Student: Which surface of the target, a thiol-disulfide isomerase from Oceanospirillales, does this nanobody cover?

Tutor: A patch of loops flanked by helices and strands. All structures and binding outcomes here are computed rather than measured.

Student: The target is: MRTMLLSLLLLLPSLAAAASDGPAYSHWYDPARDPVADYAAAAADAEKQDKLVLMILGGDWCSWCHRLDKFISSRPELNERLHEQFVVMKVNFSEDNENEAFIGQLPEFLGYPHFFIASADQEIIGAQNTGLLEEGEGYSLQAIEAFLSQWEDYSQKVAK

The starting nanobody, numbered sequentially rather than by an antibody scheme, is: QVQLQESGGGLVQAGGSLRLSCAASGTIFSIHPYGWYRQAPGKEREFVATITSSGSTDYADSVKGRFTISRDNAKNTVYLQMNSLKPEDTAVYYCAVKRGIFPTSFYWGQGTQVTVSS

Predicted complex (target, then binder):
């Protein structure tokens, strides 16, 4: 007789897309995105929210990038602290798009993932070698908390 | 904000040497590339030398082999050692730092005069 249960499953076709929240430039390392346009958007959002921009350089190939994303996202308090002070922007580097024109204009760095901190007027004001945040096969909570505290102090000073 | 202060300019005879210094404040010195530029009277400002955060250097052809750029992260200072000076090296020398990805991201010092007499 009737397939009423099948029609309910068809009403949820966006289950794969439902995991996305916030601006598209902050979700993942997308080779199809334009980092110049994303930087302008992130800087504008940072100005509106009275925040800094955190550029995270990485790629889908990068296992340490995924470990970092998971380390932060699995810790609600840490995730909240990060997003309270930063507009997060993911910058892709991969074989199919190295983003040479954008990444080549940034200060030198050793590898991926890597952090750059920018002001809302698009000046690079800091950097963090994320290798120094590692502990064992993952990340040090204390090192990441120290990084967040450093930039919270900076943000409070400039907000005054 | 970012402040760059040059020093070490002066009058020197052709064939002589000078060492310019650029003291930086208001920025994280160790992450940014620095450069020296110069401007002679009635001419456009021209590139002289750059040094990256890792210490890689590049020079204008007119100064290669005579000038050496260096940096001291402990002192937040960039240097330009100028040897075998020529009258055509006479100019105001400017220290510069790039803090972003756009041309407007350059910050400049006030300049220091170098005069090379024949």
């Amino acid at each position: 007789m009737r397939t009423m249960l099948l029609s309910l499953l068809l009403l949820l076709p966006s289950l794969a897309a439902a995991a996305s929240d916030g601006p598209a430039y902050s979700h993942w390392y997308d080779p199809a995105r334009d980092p110049v346009a994303d930087y302008a958007a992130a800087a504008a959002d940072a100005e509106k929210q009275d925040k800094l921009v955190l550029m995270i350089l990485g790629g889908d190939w990068c296992s340490w990038c995924h470990r970092l994303d998971k380390f932060i996202s699995s810790r609600p308090e840490l995730n909240e602290r990060l997003h309270e002070q930063f507009v997060v922007m993911k910058v892709n580097f991969s074989e199919d798009n190295e983003n040479e024109a954008f990444i080549g204009q940034l200060p030198e760095f050793l590898g991926y993932p890597h952090f750059f901190i920018a002001s809302a007027d698009q000046e690079i004001i800091g950097a963090q070698n994320t290798g120094l945040l590692e502990e064992g096969e993952g990340y040090s909570l204390q090192a990441i908390e120290a990084f967040l505290s450093q930039w919270e102090d900076y943000s409070q000073k400039v907000a005054k | 904000q970012v402040q760059l202060q040059e020093s070490g300019g002066g009058l020197v005879q052709a064939g002589g040497s000078l060492r310019l210094s650029c003291a930086a404040s208001g920025t994280i010195f160790s992450i940014h590339p620095y450069g020296w530029y110069r401007q002679a009277p009635g001419k456009e400002r021209e590139f002289v030398a750059t040094i990256t955060s890792s210490g890689s250097t590049d020079y204008a052809d007119s100064v290669k082999g005579r000038f050496t750029i260096s940096r001291d992260n402990a002192k937040n200072t960039v240097y330009l050692q100028m040897n075998s000076l020529k009258p055509e090296d006479t100019a105001v020398y400017y220290c510069a730092v790039k803090r972003g990805i756009f041309p407007t991201s350059f910050y400049w010092g006030q300049g220091t005069q170098v005069t090379v007499s024949s």

Each mutant is compared with the baseline, the best design so far. The start has no reliable pose, so binder T52 in CDR2 has no known partner. Is T52R predicted tighter, looser or the same?

Tutor: Tighter, and it becomes the baseline. R52 lies against target E108 and forms a salt bridge, which probably anchors the loop.

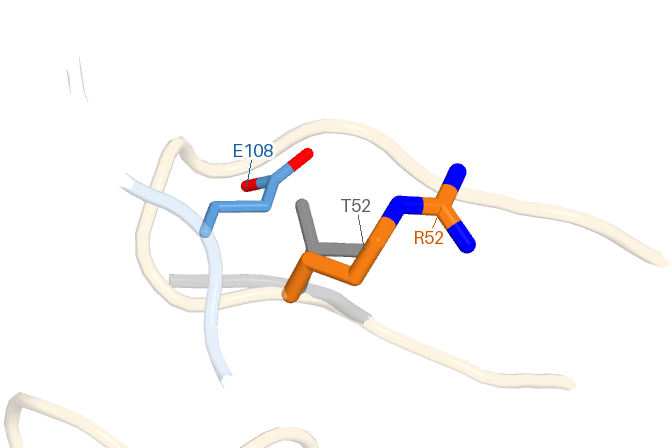
T52R near target E108, with the old side chain gray, the new one orange and target residues blue. Only one of the repeated predictions is pictured each time, with dashes for its possible hydrogen bonds; a bond that most other predictions lack is treated as absent in the text.

Student: Binder I101 in CDR3 rests on target Y39, F102, Q105 and L106. True or false: I101N changes binding very little.

Tutor: False; predicted binding deteriorates sharply, and no dependable pose remains. A polar amide probably suits this largely hydrophobic pocket poorly.

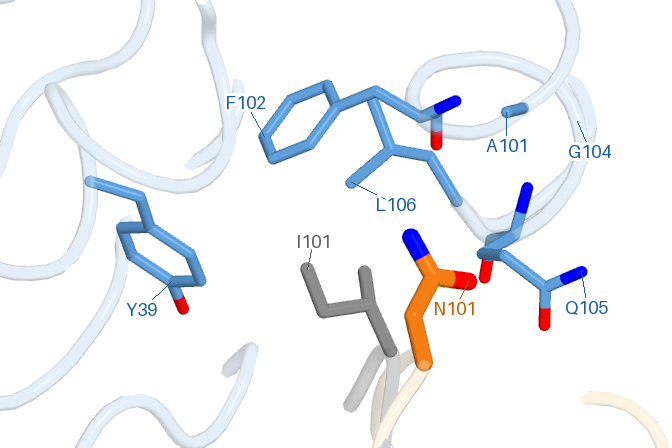
I101N overlaid on the baseline pose, near target Y39, F102, Q105 and L106.

Student: Binder S53 in CDR2 only grazes target E108. Is the binder improved by S53N?

Tutor: It appears not; the prediction hardly moves. N53 hydrogen-bonds to the backbone of E108, but S53 stays.

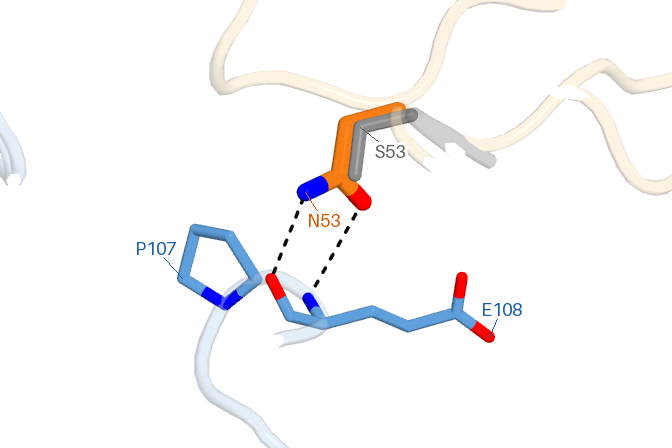
S53N beside target P107 and E108.

Student: Binder I28 in CDR1 brushes target I125, as S53 does E108. Would I28P/S53K impair recognition?

Tutor: Yes, severely in the prediction, and the pose becomes uncertain. Proline might distort CDR1, or lysine might fit badly, but neither can be blamed alone.

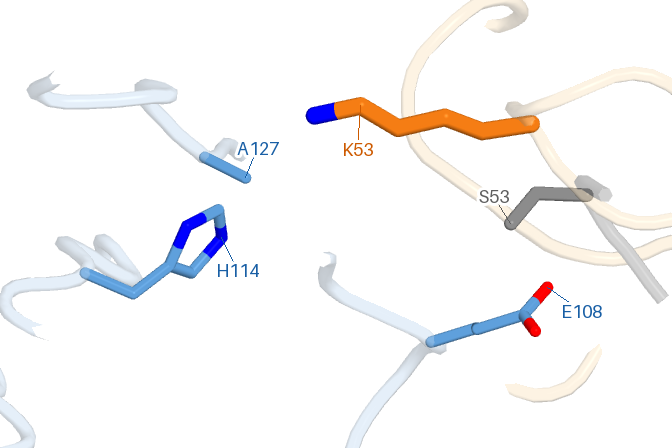
The S53K edit with target E108, H114 and A127.

Student: Binder H32 in CDR1 touches target I124 and hydrogen-bonds to its backbone. Does H32Y bind better?

Tutor: No, it is predicted to be far worse, with no convincing pose. The longer tyrosine probably cannot reproduce histidine's bond in that space.

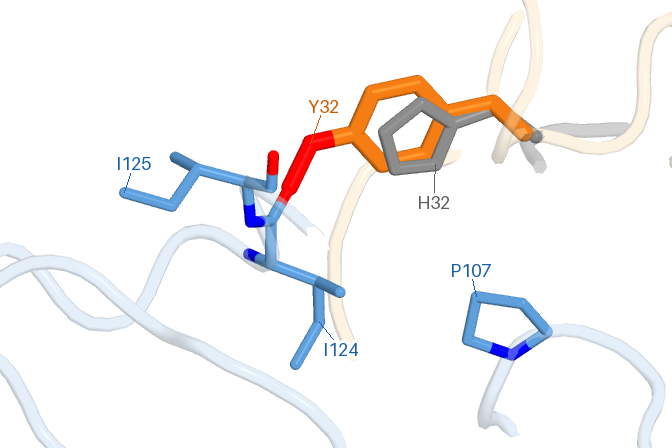
H32Y near target P107, I124 and I125.

Student: Binder I31 contacts target I125 and G126, while binder S54 hydrogen-bonds to target E108 through backbone and side chain. What is the verdict on I31L/S54M?

Tutor: Tighter in the prediction, so both edits join the baseline. L31 adds target P107 and I124 to its contacts. M54 keeps the backbone bond and lies across E108, F109 and L110. Broader hydrophobic contact probably helps, though the credit cannot be divided.

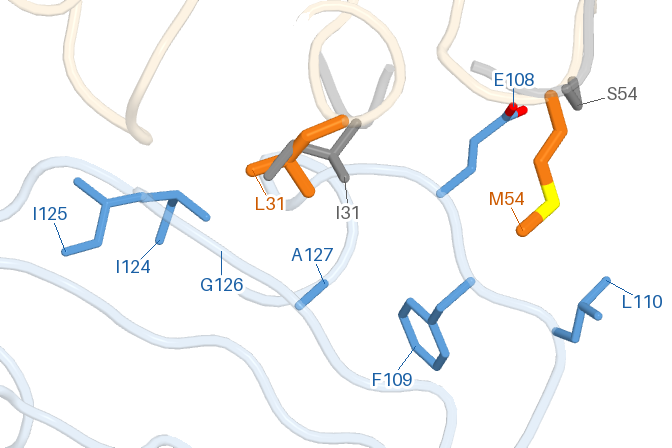
I31L/S54M with target E108 to L110 and I124 to A127.

Student: Binder R99 in CDR3 has a salt bridge to target E123 and a backbone-to-backbone bond with I124. True or false: R99L makes little difference.

Tutor: False; modelled binding weakens. Leucine keeps the backbone bond and touches E123, but the lost charge pairing is the likely cost.

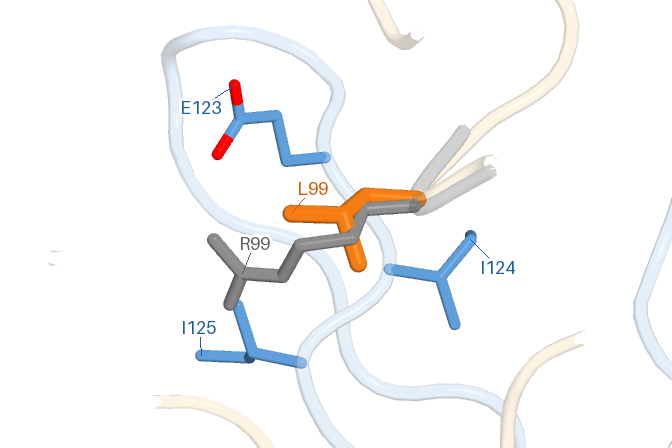
R99L beside target E123, I124 and I125.

Student: In this baseline, binder S53 hydrogen-bonds to the backbone of target E108. Does S53N improve it?

Tutor: It appears so; predicted binding strengthens, and N53 is kept. It retains the bond and also presses against target P107 and E108. Since this edit was neutral earlier, L31 or M54 may have changed how the loop sits.

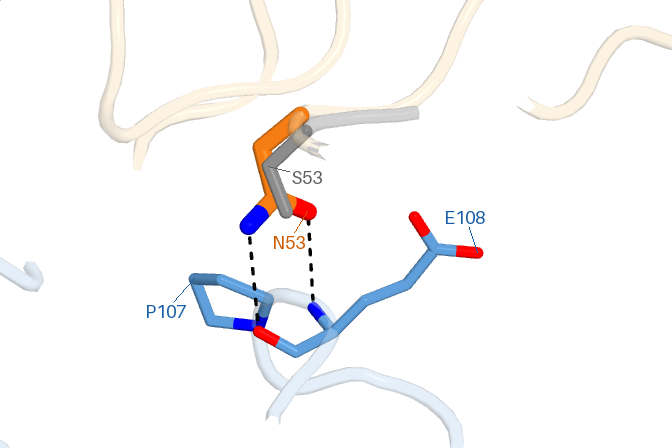
S53N with target P107 and E108.

Student: Back to binder I101, among target Y39, F102, Q105 and L106. I101F would impair recognition: true?

Tutor: True, the predicted loss is large. The ring reaches target V36 and keeps F102 and Q105, but leaves Y39 and L106. The pocket seems to select for shape as well as hydrophobicity.

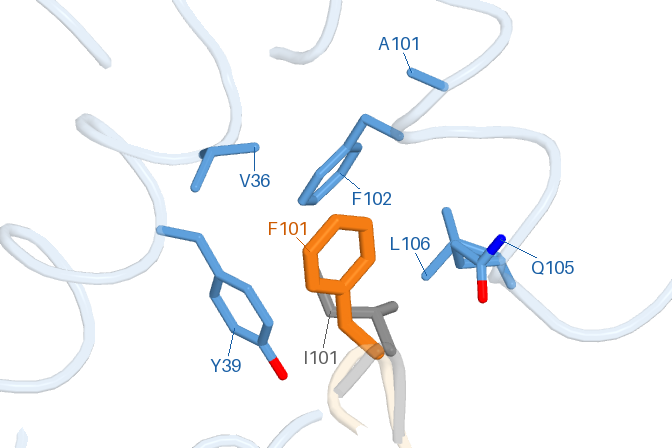
I101F near target V36, Y39, F102, Q105 and L106.

Student: With I101 in that pocket, the binder's own F102 leans on target Q122. Is binding better with I101N/F102H?

Tutor: No, computed binding is much worse and the pose is unreliable. I101N alone did the same earlier, so this says little about F102H.

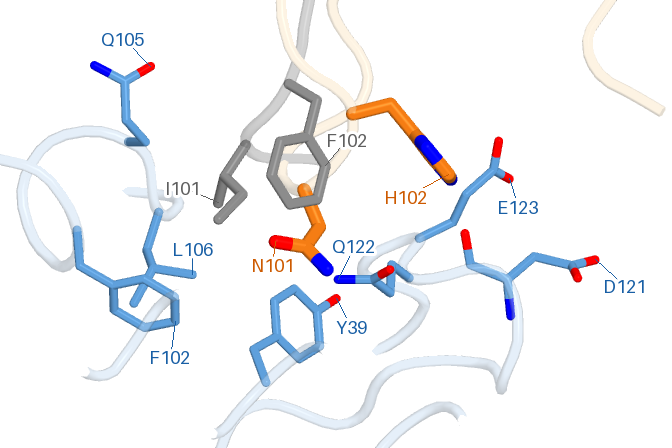
I101N/F102H overlaid on the baseline pose, near target Y39, F102, L106 and Q122.

Student: Binder Y107 in CDR3 sits against target E123 and hydrogen-bonds to it. Tighter, looser or the same with Y107W?

Tutor: Much looser, by prediction. Tryptophan scarcely reaches E123, suggesting that tyrosine's hydroxyl and fit both matter.

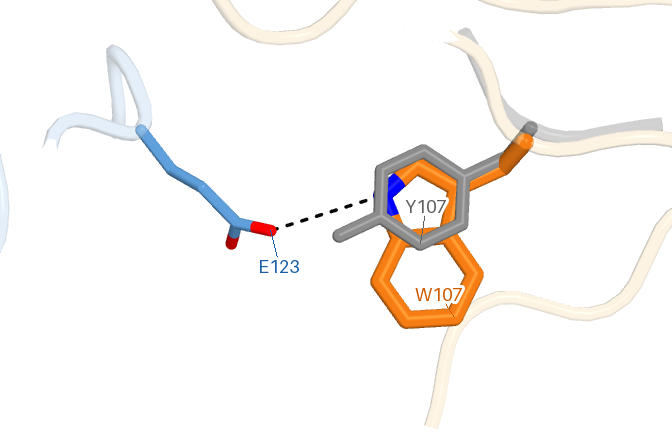
Y107W beside target E123.

Student: Binder S105 in CDR3 has no consistent contact with the target. True or false: S105N leaves binding nearly unchanged.

Tutor: False; predicted binding improves, and N105 enters the baseline. It hydrogen-bonds to target E123 and the backbone of Q122, apparently spanning a gap too wide for serine.

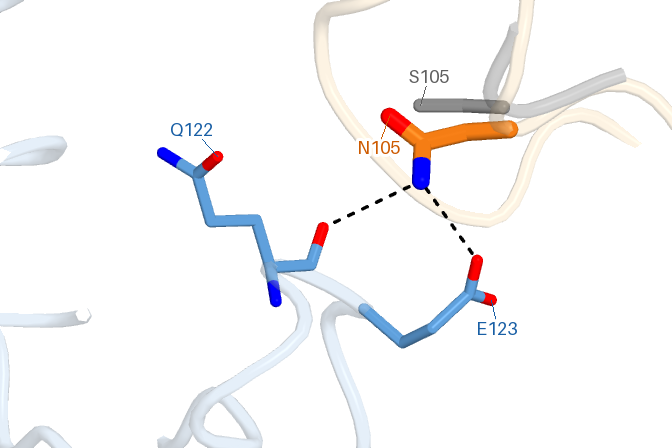
S105N with target Q122 and E123.

Student: Binder S56 in CDR2 hydrogen-bonds to target E108. Is S56R an improvement?

Tutor: It appears not; modelled binding holds level, and S56 stays. Arginine makes only glancing contact with E108, so a nearby opposite charge does not guarantee a salt bridge.

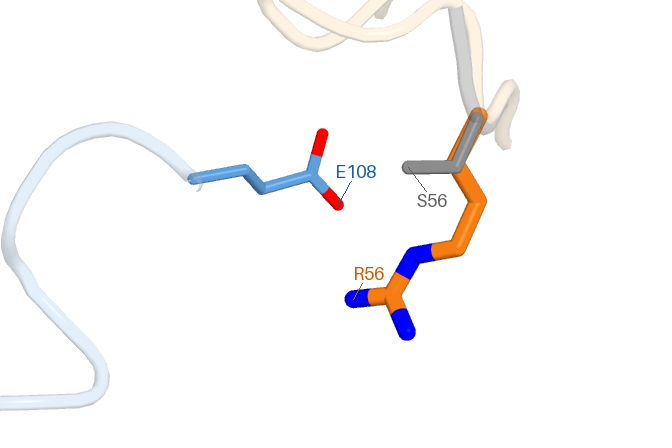
S56R near target E108.

Student: Would I101V impair recognition, given binder I101's contacts with target Y39, F102, Q105 and L106?

Tutor: No, predicted recognition stays steady. Valine keeps all those partners, and binder F102 picks up target V36. A slightly smaller branched side chain seems to fit too, though the baseline retains I101.

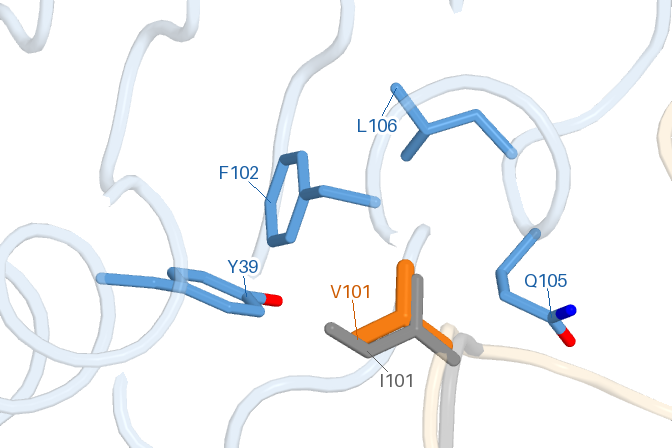
I101V among target Y39, F102, Q105 and L106.

Student: Does the binder do better with I101W, replacing isoleucine against those same residues?

Tutor: No, far worse in the prediction. Tryptophan keeps those contacts, and binder R52 gains a bond to the backbone of target L106. But binder F102 leaves target Y39, and binder N105 loses its bond to Q122. The bulk probably displaces CDR3.

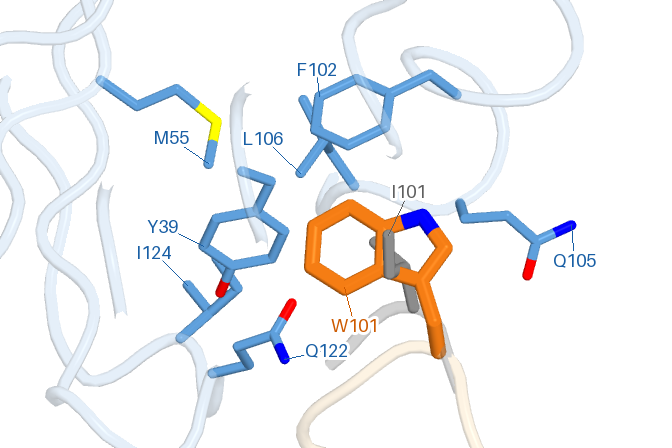
I101W with target Y39, F102, Q105, L106, Q122 and I124.

Student: Binder G100 in CDR3 lightly touches target Q105 and I124. Your verdict on G100S?

Tutor: Looser, as modelled. Serine contacts target E123, while binder H32 loses its bond to I124. Binder F102 shifts from target Y39 and Q122 to V36, F102 and Q105. Glycine probably permits a loop shape that serine disturbs.

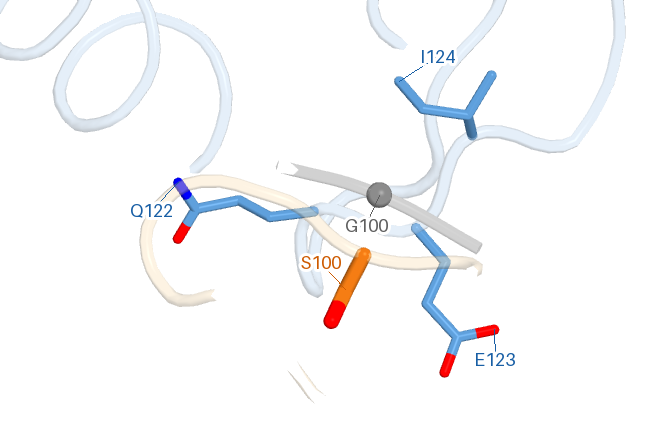
G100S near target Q122, E123 and I124.

Student: Which design comes out best overall?

Tutor: The one with I31L/T52R/S53N/S54M/S105N, which has a confidently modelled interface and is predicted to bind far better than the start: QVQLQESGGGLVQAGGSLRLSCAASGTIFSLHPYGWYRQAPGKEREFVATIRNMGSTDYADSVKGRFTISRDNAKNTVYLQMNSLKPEDTAVYYCAVKRGIFPTNFYWGQGTQVTVSS

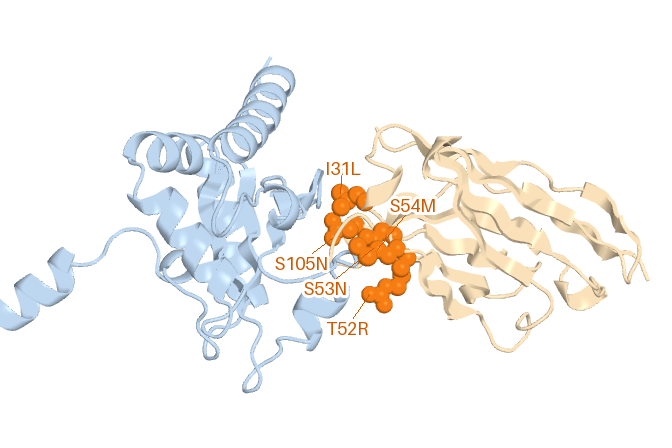
The final complex, with the target pale blue, the binder pale orange and side chains differing from the start as orange spheres.

Student: What does this target want from a binder?

Tutor: The predictions favor a compact, branched hydrophobic residue at binder position 101, isoleucine or valine, in the pocket of target Y39, F102, Q105 and L106.

They also favor well-placed partners for two target glutamates. E108 takes a salt bridge from binder R52 and hydrogen bonds from N53 and S56. E123 takes a salt bridge from binder R99 and hydrogen bonds from N105 and Y107. Binder H32 and R99 hold the backbone of target I124, while L31 and M54, tested only together, add hydrophobic cover.

In the binder, the predictions argue against asparagine or large aromatics at 101, bigger rings at 32 and 107, losing the charge at 99, and adding a side chain at G100.